# Editing a nanobody against a Pseudidiomarina Fe-S metabolism protein

The target is the Fe-S metabolism associated domain-containing protein from Pseudidiomarina.

Target sequence: MGGREQRMRFLVQQAATLPTFSAVERDMAQEVFGCEARVWLLLNLRPDDTAEDSIEVRFDSESRVVKGLLALIQQAVDGASAQQVADYDLDAHLAALGLTDFVSSSRRNGLRAAVTLLKESAARPG

Starting nanobody: QVQLVESGGGLVQAEGSLRLSCLVSGDVFSLKMLGWYRQAPGKQREFVARILPLGSTAYADSVRGRFTISKDNSKKTLYLQMGSLQPEDTAVYYCRLGATRSYWGQGTQVTVSS

Predicted structure:
Amino acid sequence: MGGREQRMRFLVQQAATLPTFSAVERDMAQEVFGCEARVWLLLNLRPDDTAEDSIEVRFDSESRVVKGLLALIQQAVDGASAQQVADYDLDAHLAALGLTDFVSSSRRNGLRAAVTLLKESAARPG
Amino acid sequence: QVQLVESGGGLVQAEGSLRLSCLVSGDVFSLKMLGWYRQAPGKQREFVARILPLGSTAYADSVRGRFTISKDNSKKTLYLQMGSLQPEDTAVYYCRLGATRSYWGQGTQVTVSS
Repeated sequence: MGGREQRMRFLVQQAATLPTFSAVERDMAQEVFGCEARVWLLLNLRPDDTAEDSIEVRFDSESRVVKGLLALIQQAVDGASAQQVADYDLDAHLAALGLTDFVSSSRRNGLRAAVTLLKESAARPG
Repeated sequence: QVQLVESGGGLVQAEGSLRLSCLVSGDVFSLKMLGWYRQAPGKQREFVARILPLGSTAYADSVRGRFTISKDNSKKTLYLQMGSLQPEDTAVYYCRLGATRSYWGQGTQVTVSS
């Protein structure tokens, strides 16, 4: 049985790869507005001392399906430079995974809001 | 278990070329960032190049235009094509998989003679 059920199982599996944020982490996180489910973003702009232009990206959400989609975004951009984050194309990514028509318009708008916040945050020093 | 094995290092004269390879075991090769780093004696390990899962690349300023990072997902192999090599490029080169949780290779020595 392929199609919708297989894609849902894939997203649930991806959601399982993201640890749930602690209460402290959620207090430190930026919340993404415009999403039906709550979505949080944490950035670390220089996670080690290599003097590298590199960004640690972590997401969380209270929706398992949204969290699965965020896990795919996180994997694609974790460790990126600010310029690489700026160039990230969510729609192209969803198309490459065969998820364009699977994701509802409401969820897609929420993901766009999350990516917009990510790009804005990555472009600022602090 | 994820393992990374570098190869292709050696001794080369200035202005020469080398191609480094990094074979990665495990299912995560195509899903995470891959990168090359280097460490000269007495110095901190420094970033050289990075390629993201979707193919976007970034380079340290010191190697931009001379080095090219690439990957082959079917072979689970990361590459670094190094051209116009200078003595300052002499270092142990390491490959890295992942950012938040990363795995490192053992390194391969590159020595550029003047």

Every structure and outcome here comes from a computer prediction, with nothing measured at the bench.

## Step 1: P53L

The first replacement, P53L, is in the nanobody's CDR2 loop, where Pro53 (numbered sequentially along the chain) rests against target Ala76. The variant comes out behind in the prediction, so the starting sequence remains the working design. Leucine keeps that contact and also reaches target Gln75. The extra contact is not enough, perhaps because proline's rigid ring helps hold the loop in shape.

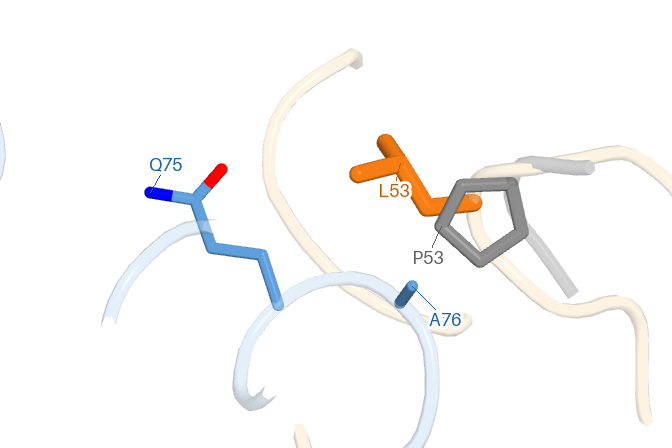
P53L beside target Gln75 and Ala76, with the old side chain in gray, the new one in orange and target residues in blue. Throughout, dashed lines are the polar contacts of just the one model drawn; a bond that most other predictions lack is treated as absent in the text.

## Step 2: R50W

R50W puts tryptophan in place of CDR2's Arg50, which forms a salt bridge with target Glu52 and hydrogen bonds to target Gln84 and the backbones of Asp53 and Gly79. Predicted binding is far weaker, and arginine stays. The variant cannot be placed reliably on the target, so there are no new contacts to read. A broad, rigid indole may simply not fit where a flexible side chain does.

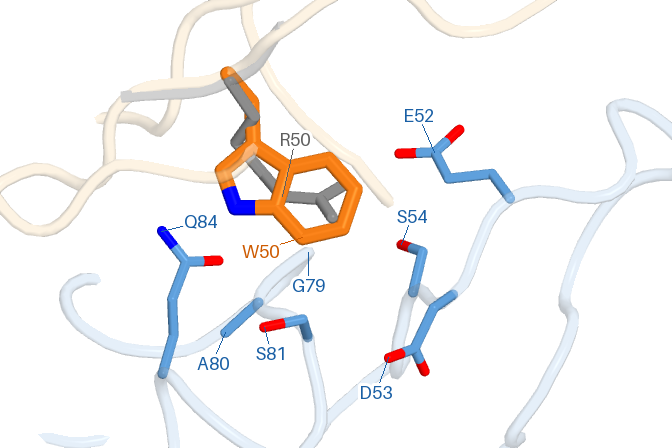
R50W laid onto the earlier design's pose, near target Glu52, Asp53, Gly79 and Gln84.

## Step 3: A58M

Ala58 in CDR2 only grazes target Gln84, and A58M gives it a longer side chain. The replacement is predicted to be neutral and is not kept. Methionine reaches target Ser81, and binder Thr100 meets target Arg58. Meanwhile, binder Arg50 loses its hydrogen bond to target Gln84, and binder Arg96 its salt bridge to target Glu52. The gains and losses may cancel.

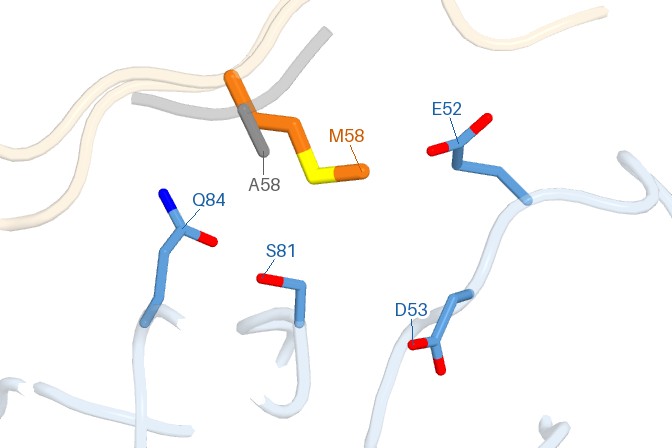
A58M with target Glu52, Asp53, Ser81 and Gln84.

## Step 4: S102G

S102G removes the side chain of Ser102, a CDR3 residue with no lasting contact with the target. This is predicted to stabilize the complex, and Gly102 enters the working design. Glycine makes no steady contact either, and binder Arg96 loses its salt bridge to target Glu52, so the contacts do not explain the gain. Glycine's wider range of backbone angles might let the loop settle more comfortably.

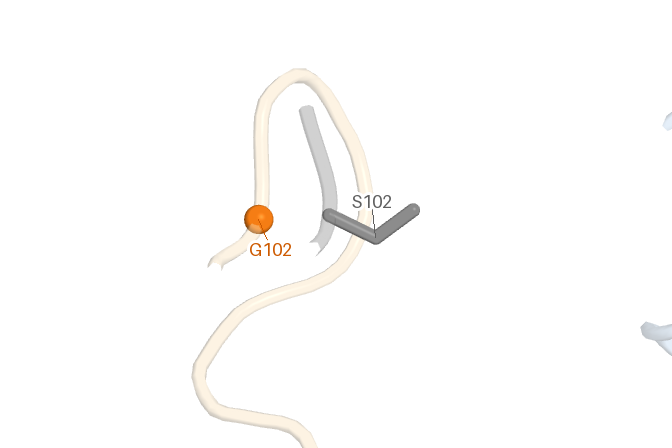
S102G, with no target residue close enough to be drawn.

## Step 5: R101N

Next door in CDR3, Arg101 brushes target Pro19. R101N exchanges it for a shorter, uncharged asparagine. Predicted binding is stronger, and the replacement is carried forward. Asn101 has no persistent partner on the target, so any benefit is probably indirect, such as removing a long, charged side chain that has little to pair with.

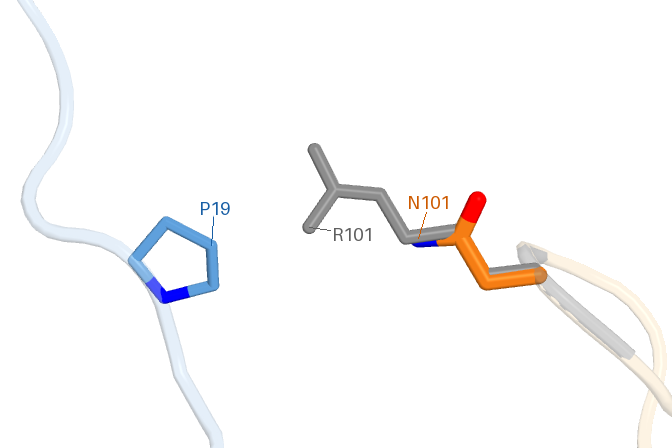
R101N near target Pro19.

## Step 6: M33I

M33I changes CDR1's Met33, which makes only glancing contact with target Gln75, Asp78 and Gly79. The variant comes out ahead in the prediction and becomes the working design. Ile33 forms a backbone-to-backbone hydrogen bond with target Gln75 and sits against Gly79 and Ala80, while binder Arg50 gains packing with target Gln84. Glycine and alanine allow a close approach, and a compact, branched side chain probably fits that surface better than a flexible methionine.

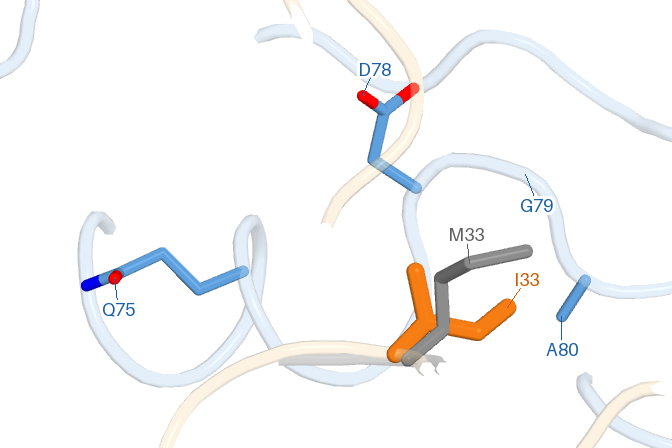
M33I with target Gln75, Asp78, Gly79 and Ala80.

## Step 7: S30G, I33P and N101R

This step combines S30G and I33P in CDR1 with N101R in CDR3. Ser30 and Asn101 have no steady partners, whereas Ile33 engages target Gln75, Gly79 and Ala80. The set is predicted to be strongly deleterious and is dropped.

Pro33 touches target Ala76 instead, and the other two positions still make no lasting contact. Among other shifts, binder Leu31 leaves target Phe10. Proline has no backbone NH, which could explain the lost hydrogen bond to target Gln75. However, N101R also undoes the gain of step 5, so proline cannot take all the blame.

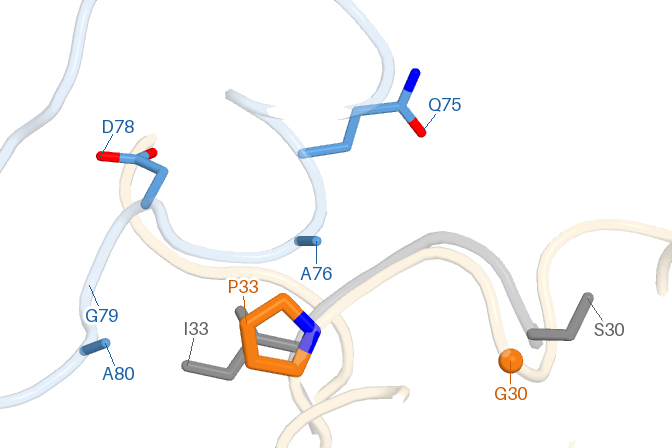
I33P and S30G with target Gln75, Ala76, Gly79 and Ala80.

## Step 8: I33L, A58S and T100S

Each CDR receives a replacement: I33L, A58S and T100S. Beforehand, Ile33 lies on target Gly79 and Ala80, Ala58 skims target Gln84, and Thr100 hydrogen bonds to target Asp78. Predicted binding is about the same, and the working design is unchanged.

Leu33 reproduces isoleucine's contacts, Ser58 leans on target Gln84, and Ser100 hydrogen bonds to target Glu56 and Asp78. Binder Tyr37 loses its packing against target Glu52. Keeping an aliphatic group at 33 and a hydroxyl at 100 seems to preserve the relevant chemistry.

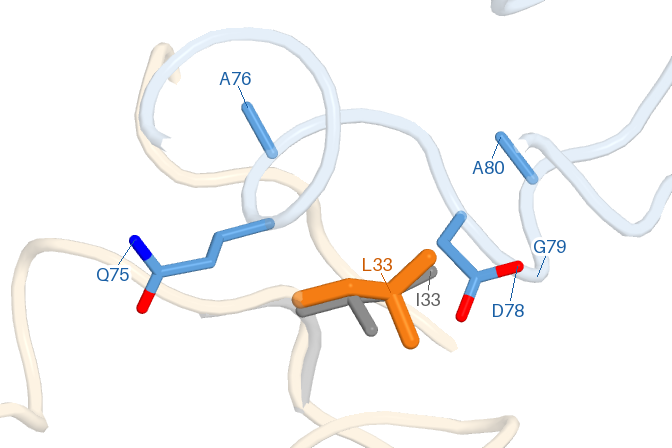
I33L with target Gln75, Asp78, Gly79 and Ala80.

## Step 9: K32D, R50D and L52Q

K32D alters CDR1's Lys32, which lies against target Gln75. In CDR2, R50D replaces the arginine paired with target Glu52, and L52Q the leucine covering target Ala80 and Gln84. The variant falls far behind in the prediction and is set aside.

Asp32 still touches target Gln75, Asp50 keeps only the hydrogen bond to target Gln84, and Gln52 bonds to the backbone of target Ala76 but leaves Ala80. Binder Tyr37 also parts from target Glu52. Turning positive charges negative near an acidic surface could be costly, as could making position 52 polar, but this step cannot separate the causes.

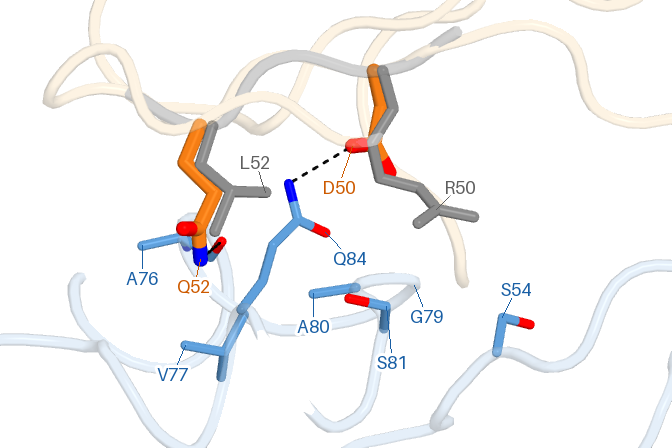
R50D and L52Q with target Ala76, Gly79, Ala80 and Gln84.

## Step 10: R50N

R50N shortens the binder's Arg50, which at this point pairs with target Glu52 and stretches across Gly79, Ala80 and Gln84. The two designs come out level in the prediction, so the working design keeps arginine. Asn50 retains just the hydrogen bond to target Gln84, and binder Leu31, Ile33 and Tyr37 also lose contacts. The salt bridge therefore looks dispensable, which suggests that tryptophan's trouble in step 2 has more to do with shape than with lost charge.

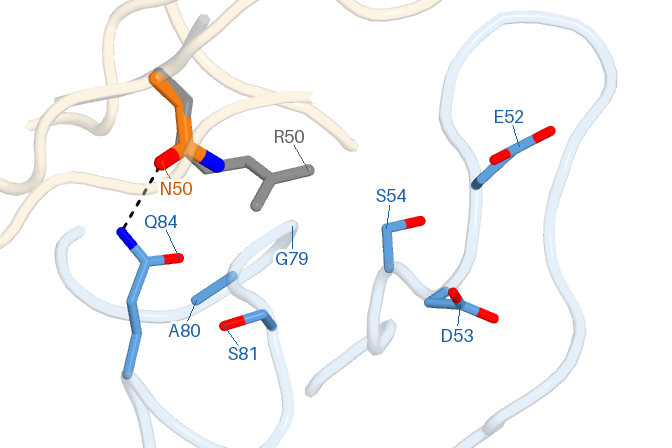
R50N with target Glu52, Gly79, Ala80 and Gln84.

## Step 11: A99S

A99S adds a hydroxyl to CDR3's Ala99, which sits against target Asp78. The predicted effect is neutral, and alanine stays. Serine preserves the packing and adds a hydrogen bond to target Arg46. Such a bond may bring little when both partners could otherwise bond to water.

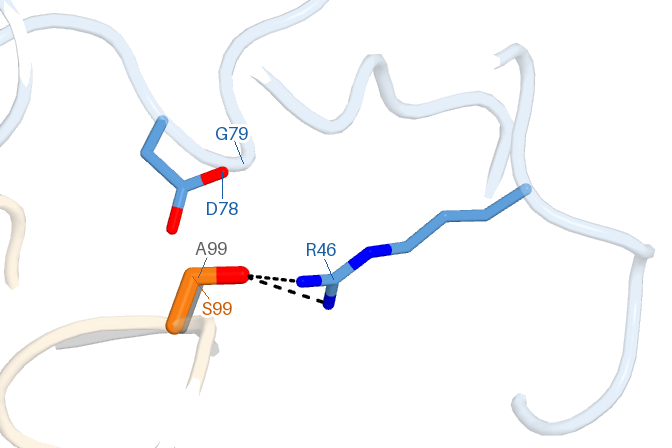
A99S with target Arg46, Asp78 and Gly79.

## Step 12: L54H

In CDR2, Leu54 rests on His93 in a target helix. L54H swaps it for histidine. The replacement is predicted to destabilize the complex severely and is discarded. His54 contacts target Tyr88 instead of His93. At target Gln84, binder Ser56 loses a hydrogen bond while binder Ala58 gains packing. The helical patch probably prefers a nonpolar side chain to a polar ring that is costly to bury.

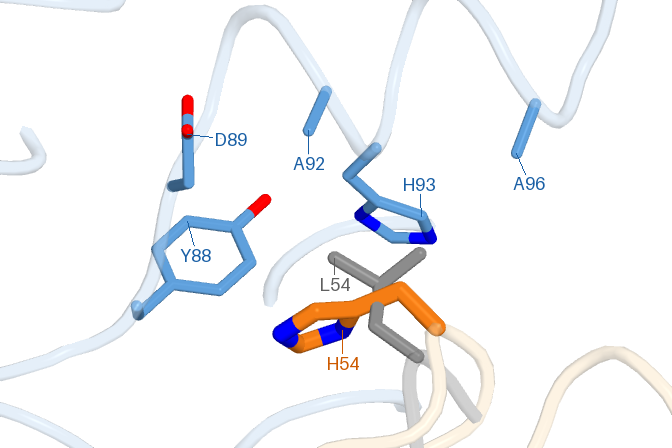
L54H with target Tyr88, Ala92 and His93.

## Step 13: K32Y, L34M and R50N

Here K32Y and L34M in CDR1 accompany R50N in CDR2. Lys32 touches target Gln75, Leu34 has no steady target contact, and Arg50 engages target Glu52, Gly79, Ala80 and Gln84. Together the replacements are predicted to be beneficial, and all three join the working design.

Tyr32 both lies against target Gln75 and hydrogen bonds to it. Met34 has no lasting contact, and Asn50 bonds to target Gln84. The nanobody's framework residues Tyr37 and Phe47 let go of target Glu52, with Phe47 moving to target Ala51. Since R50N alone is neutral, tyrosine is a plausible source of the gain, but an internal effect of Met34 or cooperation among the three is also possible.

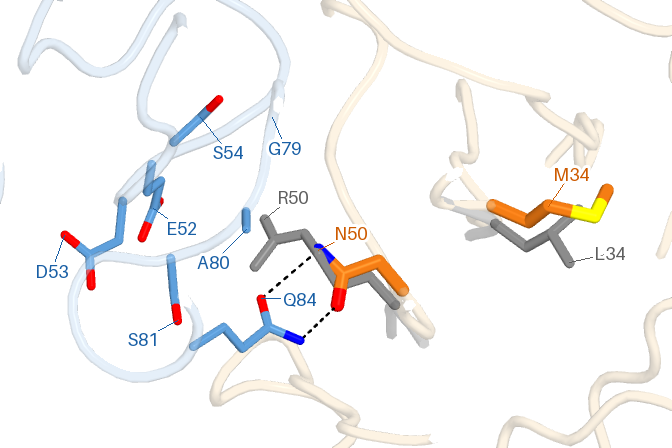
R50N and L34M with target Glu52, Gly79, Ala80 and Gln84.

## Step 14: L54F

The binder's Leu54 now contacts target Ala92 and His93, and L54F puts phenylalanine there. Predicted binding is weaker, so leucine is retained. Phe54 keeps target His93 but trades Ala92 for Tyr88. Both rings tried at this position touch target Tyr88 and both lose out, suggesting that leucine's shape matters as well as its nonpolar character.

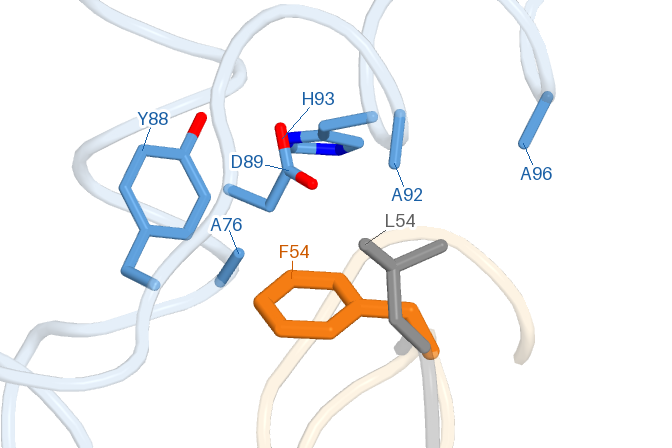
L54F with target Tyr88, Ala92 and His93.

## Step 15: I33L, L52K and T100N

I33L, L52K and T100N arrive together. In the working design, Ile33 covers target Gly79 and Ala80, Leu52 covers target Ala80 and Gln84, and Thr100 hydrogen bonds to target Glu56 and Asp78. The prediction puts this variant far behind, and none of it is kept.

Leu33 loses target Gly79, Lys52 leaves target Ala80 and bonds to the Gln84 backbone, and Asn100 lacks the side-chain bond to target Asp78. Binder Tyr32 and Ser56 lose hydrogen bonds too. As in step 9, a polar residue at 52 accompanies a large loss, though neither step tests it alone.

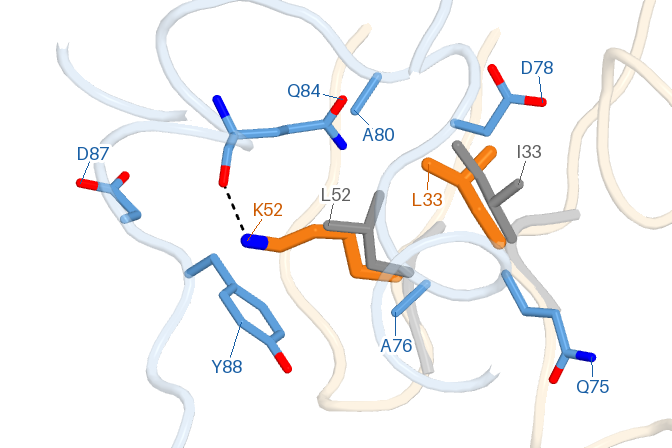
I33L and L52K with target Gln75, Ala80 and Gln84.

## Step 16: I33F, A58L and A99M

I33F, A58L and A99M enlarge a side chain in each CDR. Ile33 sits on target Gly79 and Ala80, Ala58 just reaches target Ser81 and Gln84, and Ala99 meets target Asp78. The combination is predicted to be deleterious and is not adopted.

Phe33 keeps the backbone bond to target Gln75 but loses Ala80. Leu58 gains nothing, Met99 adds target Gly79, and binder Ser56 now bonds to target Gln84 through its side chain instead of its backbone. The ring at 33 may be too bulky, although its share of the loss is unknown.

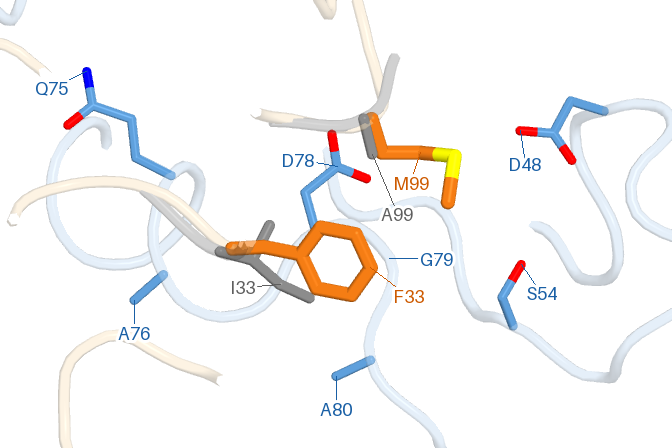
I33F and A99M with target Gln75, Asp78, Gly79 and Ala80.

## Step 17: I33L

I33L now appears by itself, replacing the CDR1 isoleucine that engages target Gln75, Gly79 and Ala80. Predicted binding is essentially unchanged, and isoleucine stays. Leucine makes the same backbone hydrogen bond and the same packing, so either branched side chain seems to fit. This also points to L52K, T100N or the combination as the cause of the loss in step 15.

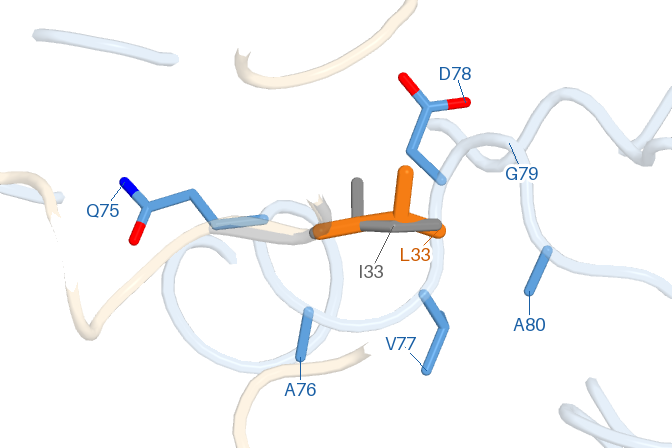
I33L with target Gln75, Ala76, Gly79 and Ala80.

## Step 18: Y32E

Y32E puts glutamate in place of CDR1's Tyr32, which lies along target Gln75 and hydrogen bonds to it. The variant comes out behind in the prediction, leaving tyrosine in place. Glu32 still touches target Gln75, but the hydrogen bond is gone. That loss, the missing ring or the added negative charge could each contribute.

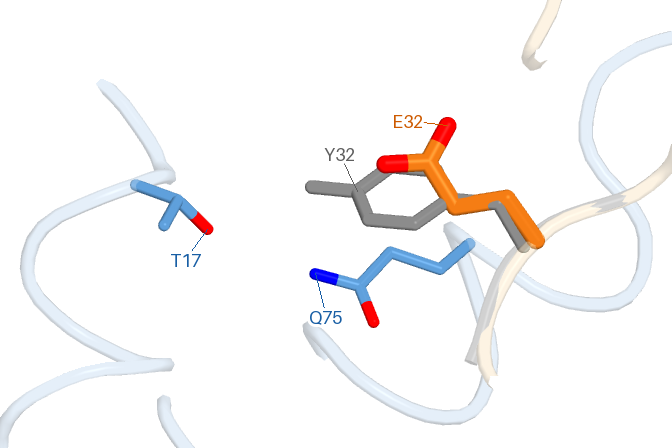
Y32E with target Thr17 and Gln75.

## The resulting design

The best design overall is the one from step 13. It carries K32Y, M33I, L34M, R50N, R101N and S102G. Its predicted binding is far stronger than that of the starting nanobody, and its interface is modelled with confidence.

Final sequence: QVQLVESGGGLVQAEGSLRLSCLVSGDVFSLYIMGWYRQAPGKQREFVANILPLGSTAYADSVRGRFTISKDNSKKTLYLQMGSLQPEDTAVYYCRLGATNGYWGQGTQVTVSS

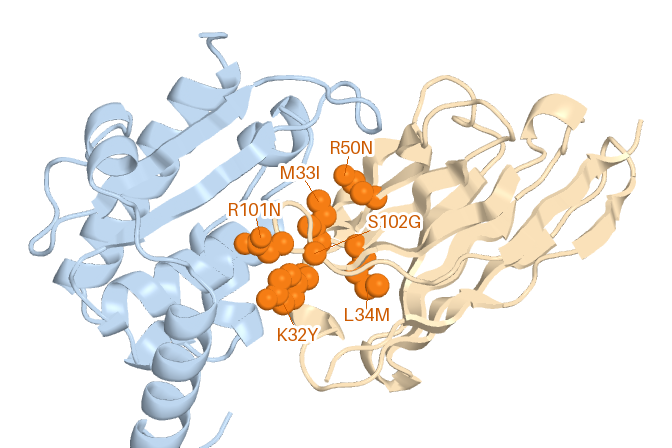
The whole final complex, with the target in pale blue, the binder in pale orange and side chains that differ from the start as orange spheres.

## What this target wants from a binder

The predictions favor a binder that gathers all three CDRs around the target's stretch from Gln75 to Gln84. In CDR1, they favor isoleucine or leucine at 33, lying over target Gly79 and Ala80 with a backbone hydrogen bond to Gln75. Tyrosine at 32 bonds to that same glutamine and does better than glutamate.

In CDR2, position 50 accepts arginine or asparagine, both of which hydrogen bond to target Gln84. Proline is preferred to leucine at 53, against target Ala76, and leucine suits 54, against target Ala92 and His93. Leucine at 52 also looks worth keeping, though that evidence comes only from combined replacements.

In CDR3, the favored designs have a small residue at 99 and a hydroxyl at 100 facing target Glu56 and Asp78. Asn101 and Gly102 improve the prediction without steady target contacts, so nearby loop positions deserve attention too.

The predictions argue against tryptophan at 50 and histidine or phenylalanine at 54. Less directly, they disfavor proline or phenylalanine at 33, aspartate at 32 or 50, and polar residues at 52. Extra contacts at 58 or 99 bring no predicted gain on their own. Overall, they favor medium-sized nonpolar side chains that fit closely, flanked by uncharged hydrogen-bonding groups.